The target is an SCP-2 sterol transfer family protein from a Candidatus Lokiarchaeota archaeon, or possibly one domain of it: MVDAELIKQLIELRDKEKREAKDALTLFGIYKELVKDIEEVKEELDDMDEIIIQNNYTDADFKYWVKLGNGKFDVGQGEASDPSVIMNADTETWSGLGSGDIDATSAYMAGDLSIEGNLQDAMAYGEVLDLIRDFIEDLEE

The starting design was a 67-residue minibinder: RRRRRRRRRRRLRLRRRLLPLIIQFREEVREAASEGDWEKVRRIIRRFFEVIVVALEALLEEAAEDQ

The site on the target is mostly helical. It includes the acidic E40, E43, E44, D47, E127 and D130, the nonpolar M109, A110, L119, M123 and L131, and the polar T105, S106, Y108 and Q120, with D103, G111 and L113 in loops. All structures and effects on binding described here were predicted from computer-built interfaces, and none was measured. Each step mutated the best design so far, called the parent sequence.

The first step, R6F with E28L, was expected to help greatly. The starting design had no reliable pose, but now L28, in the binder's first helix, rested on the target's M109 and A110, while F6 made no consistent contact. Leucine plausibly suited this nonpolar patch better than charged glutamate, though neither mutation was tested alone. The variant became the parent sequence.

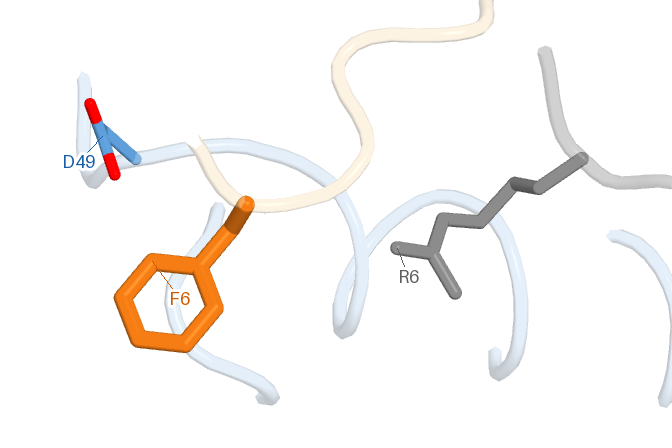
R6F near target D49, with the old binder overlaid on the new pose; in the close-ups, old side chains are gray, new ones orange and target residues blue. Here and below, any dashes link polar atoms that lie close in one sampled model; only those that persist from model to model count as bonds in the text.

R43D and F48I, in the second helix, were expected to hurt badly. Binder R43 had grazed the target's A110 and G111, and F48 had leaned on M109, but the variant could not be placed with confidence. An acid near backbone carbonyls or a β-branched residue in the helix may have been responsible. Both were discarded.

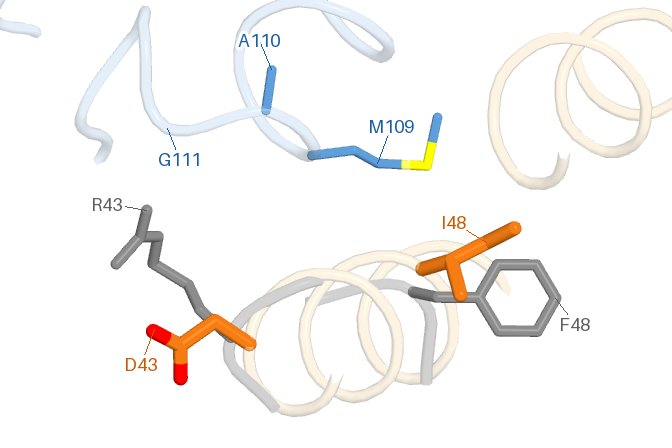
F48I and R43D with target M109, A110 and G111.

Next came R1S and A58M, which were expected to help. Position 1 made no lasting contact either way, but methionine reached the target's Q120 and M123, probably because it is longer than alanine. Elsewhere, binder F6 settled against target D47, and binder R10 and R13 formed salt bridges with target D47 and E44, respectively. Both mutations were kept.

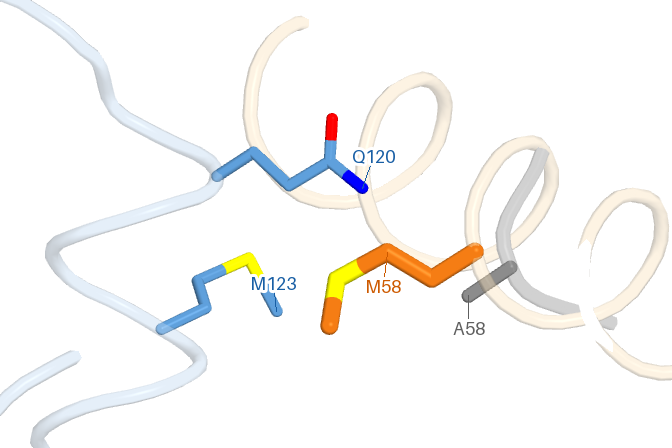
A58M with target Q120 and M123.

For R47V with E50Y, the expectation was that they would hurt severely. Binder R47 had lain against the target's Y108 and M109 while hydrogen bonding to the Y108 backbone. Valine kept only the packing. Y50 likewise gave up glutamate's hydrogen bond to Y108, resting on target L119 instead. Binder R10 and E61 also lost polar contacts, and a new salt bridge from binder R17 to target D103 apparently did not compensate. The parent sequence stayed.

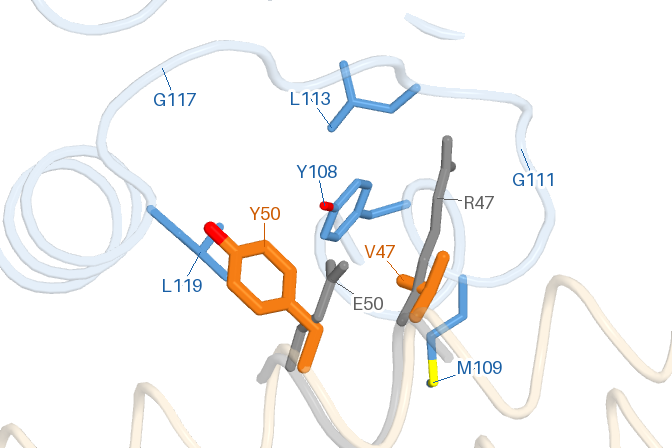
R47V and E50Y with target Y108, M109, G111, L113 and L119.

Q24S and F25G were expected to make little difference. Binder Q24 had hydrogen bonded to the target's D103 and S106, and serine retained the S106 bond. Glycine only brushed target M109, where the phenylalanine ring had packed. The lost contacts thus seemed dispensable, but with no gain the pair was not adopted.

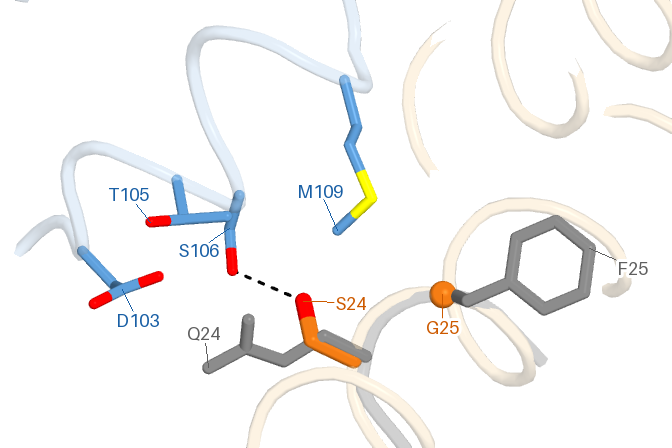
Q24S and F25G with target D103, T105, S106 and M109.

The step combining R47I and V51W was expected to hurt considerably and was rejected. No dependable pose remained. Isoleucine could not supply arginine's hydrogen bond to the target backbone, and tryptophan may have been too large for the place where V51 had nestled against the target's T105, Y108 and M123.

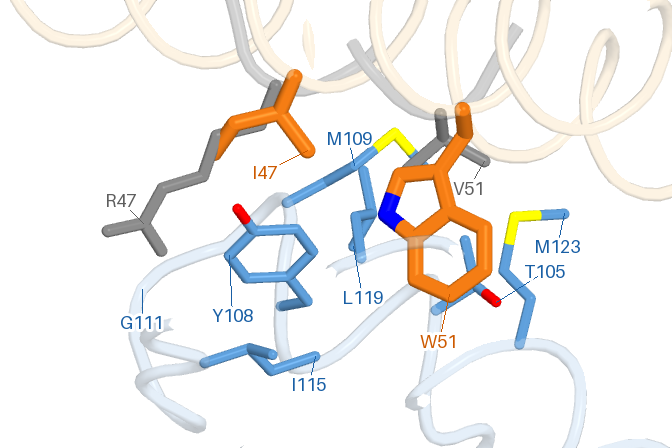
V51W and R47I with target T105, Y108, M109, L119 and M123.

F48A together with A55L was expected to help. Alanine at 48 still contacted target M109, so a ring appeared unnecessary there. Leucine at 55 packed against target M123, which alanine had scarcely reached, and binder R47 added a hydrogen bond to the backbone of target L113. Trimming one side chain and extending another may have seated the second helix better. This became the new parent sequence.

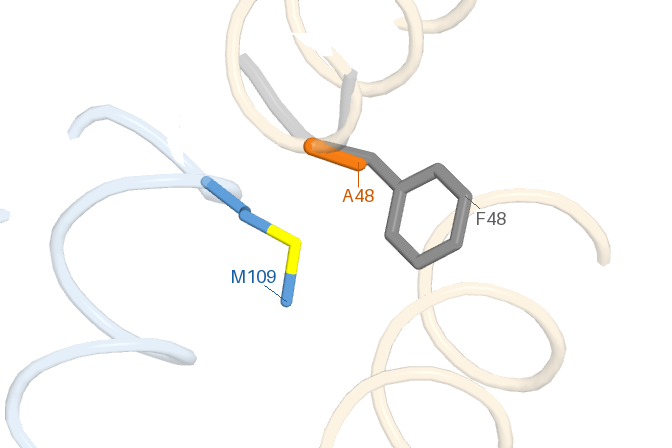
F48A with target M109.

Two asparagine mutations, R7N and R10N, were expected to hurt a great deal. Binder R7 had formed a salt bridge with target D47, and R10 with both E44 and D47. N7 lost contact, N10 managed only a hydrogen bond to E44, and binder R3 also let go of D47. Short, neutral side chains seemed a poor match for this acidic surface, and they were dropped.

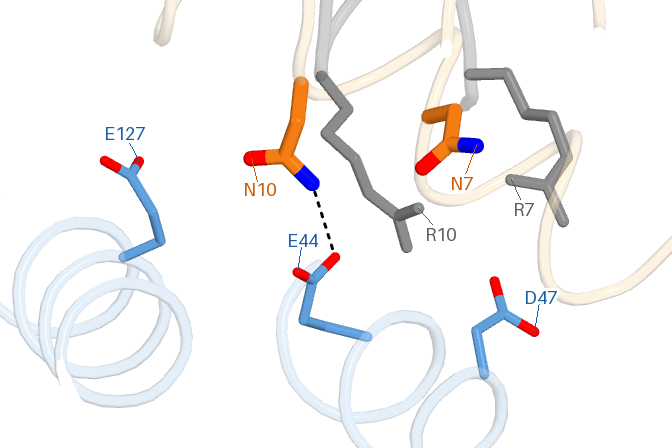
R10N and R7N with target E44, D47 and E127.

F6N with R10L was expected to hurt markedly. By now the F6 ring lay across the target's E43, E44 and D47, and asparagine replaced that packing with a hydrogen bond to D47. L10 made no stable contact, while binder R3 and R7 lost their salt bridges. The ring may have helped hold these arginines in place, although its effect was not separated from that of R10L. Neither was retained.

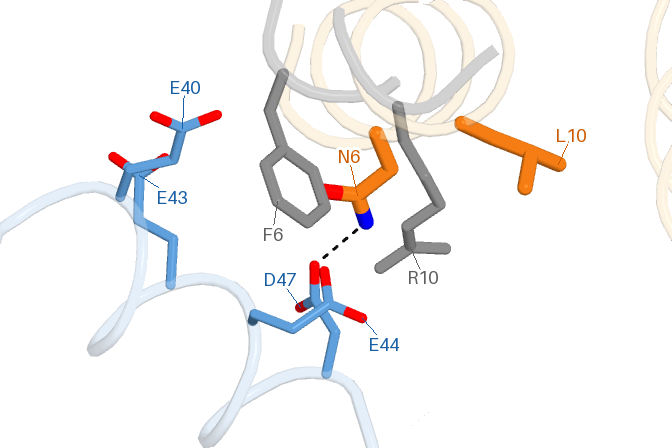
F6N and R10L with target E40, E43, E44 and D47.

The pair A48P and E50V was expected to hurt heavily and was set aside. The model no longer gave a trustworthy pose. Proline lacks the backbone NH that a helix relies on and may have distorted the segment facing target M109, while valine could not make E50's hydrogen bond to target Y108.

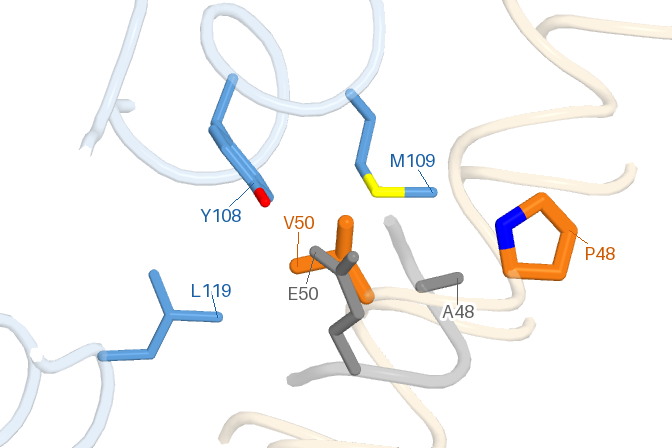
E50V and A48P with target Y108, M109 and L119.

With R2Y and R13I, the changes were expected to hurt substantially. R2 had only skimmed target E43, and tyrosine found no regular partner. R13, however, had bridged the target's E40, E44 and E127 and packed against L131, all of which isoleucine lost. Binder R3 and R7 also parted from target D47. R13I was therefore the likelier cause, and the parent sequence was unchanged.

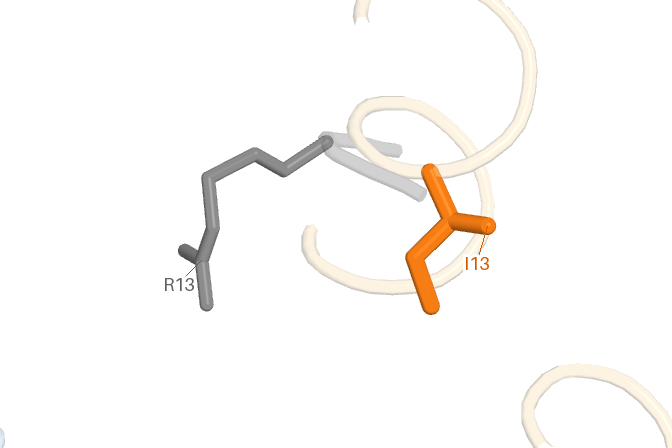
R13I, with the old binder overlaid on the new pose and no target residue near enough to draw.

L14S and L28T were expected to hurt sharply. Binder L14 had packed against target E127, and L28 had covered S106, M109 and A110. With smaller, polar residues at both positions, the pose became uncertain, suggesting that at least one leucine was needed to anchor the first helix. Both leucines stayed.

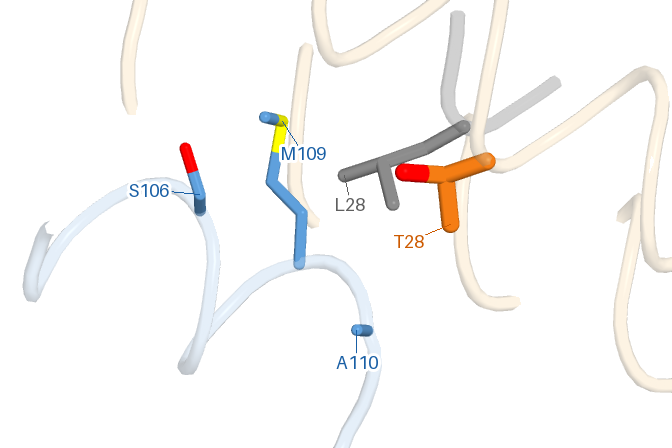
L28T with target S106, M109 and A110.

F6W and E61M were expected to hurt. Tryptophan preserved the packing on the target's E43, E44 and D47 and added a hydrogen bond to E44. Methionine, though, hardly touched target Q120, to which E61 had hydrogen bonded, and binder M58 came away from target M123. These losses on the second helix offer a possible explanation, without clearing tryptophan. The variant was not taken forward.

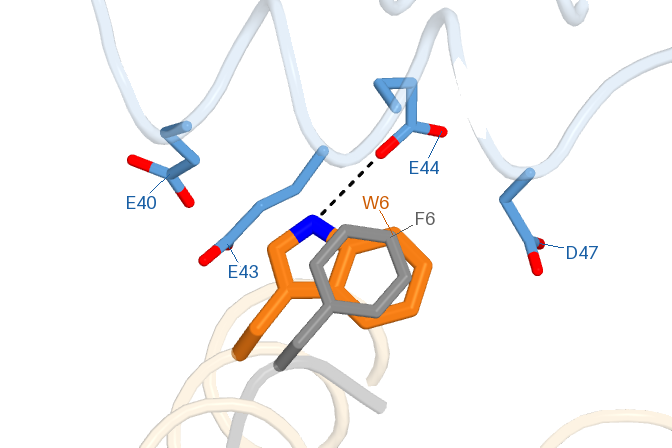
F6W with target E40, E43, E44 and D47.

R10L returned, this time with R43Q, and the pair was expected neither to help nor to hurt appreciably. L10 again lacked arginine's salt bridges, and Q43 lost the hydrogen bond to the backbone of target A110. The pose shifted: binder R3 and F6 lost contacts, but R4 and R8 formed salt bridges with target E43. Nearby arginines apparently could stand in for R10, which casts more suspicion on the mutations paired with its earlier replacements. The parent sequence was retained.

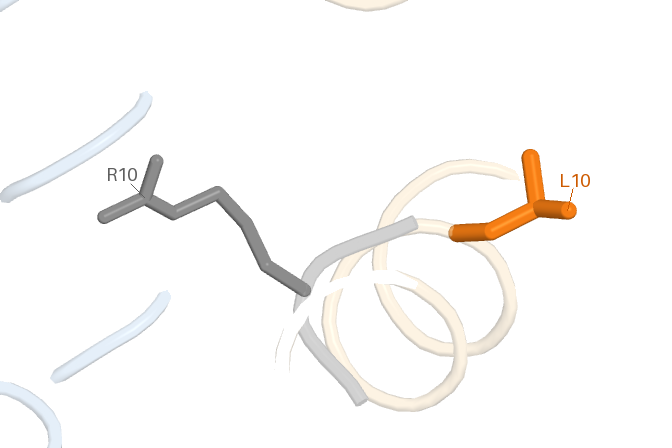
R10L, with the old binder overlaid on the new pose and no target residue within drawing range.

R47Y plus E50D was expected to hurt strongly and was discarded. Tyrosine still packed on the target's Y108 and M109 but lacked arginine's hydrogen bonds to the Y108 and L113 backbone. Aspartate kept glutamate's charge yet, probably being too short, lost its hydrogen bond to Y108. Binder I44 also left target M109.

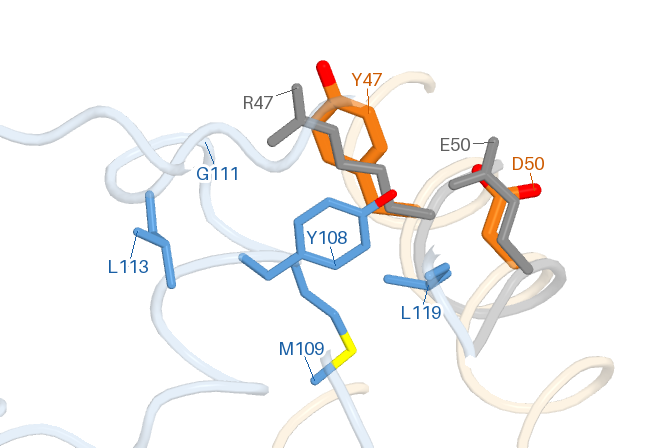
R47Y and E50D with target Y108, M109, G111, L113 and L119.

Combining R13V with R47I was expected to hurt badly. The variant had no credible pose and was rejected. It removed both the arginine that reached the target's E40, E44 and E127 and the one that held the backbone at Y108 and L113. Branched hydrocarbon side chains can reproduce neither interaction, a likely reason for the result.

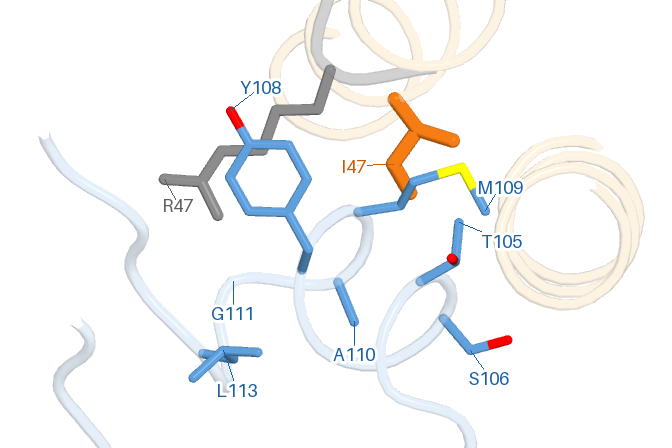
R47I, with the variant overlaid on the earlier design's pose, near target Y108, M109, G111 and L113.

F6Y and I44L were expected to hurt greatly. Tyrosine packed on the target's E43 and E44 and hydrogen bonded to E44, but no longer lay on D47. Binder L44 contacted target M109 as isoleucine had. Farther away, binder L28 left target A110, binder R47 lost its bond to target L113, and binder E62 approached the like-charged target D47. A subtle repositioning may have been involved, but the local contacts do not explain so large an effect. Neither mutation was kept.

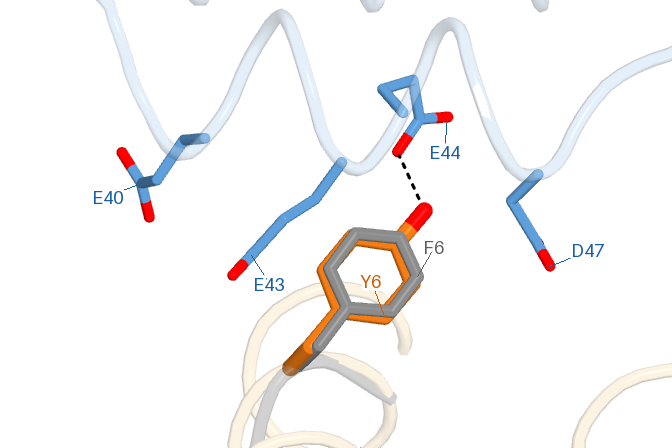
F6Y with target E40, E43, E44 and D47.

The best design carried R1S, R6F, E28L, F48A, A55L and A58M. It had a confidently modelled interface and was predicted to bind far better than the start: SRRRRFRRRRRLRLRRRLLPLIIQFRELVREAASEGDWEKVRRIIRRAFEVIVVLLEMLLEEAAEDQ

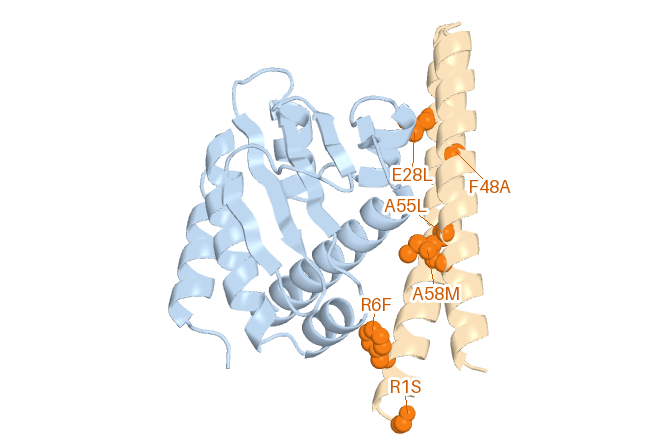
The whole final complex, with the target pale blue, the binder pale orange and the side chains that differ from the start as orange spheres.

The predictions favored a binder that met the target's acidic surface with positive charge and its nonpolar patches with well-fitted side chains. Because mutations came in pairs, the preference at any single position remains an inference.

On the first helix, arginines at 3, 7, 10, 13 and 17 paired with the target's E40, E44, D47, E127 and D130. Every variant lacking R13 fared much worse, whereas R10 could be spared when neighbors took over. Phenylalanine was favored at 6 over asparagine, tyrosine or tryptophan, and leucine at 14 and 28. Positions 24 and 25 tolerated smaller residues.

On the second helix, the predictions favored R47 for bonding to the backbone of target Y108 and L113, E50 for reaching Y108, and E61 for Q120. Binder I44 and a small A48 joined L28 around target M109, while V51, V54, L55 and M58 covered the patch around target M123. The changes to avoid were trading R13, R47 or E50 for nonpolar residues, shortening E50, making the contact leucines polar, crowding position 51, and placing proline within the second helix.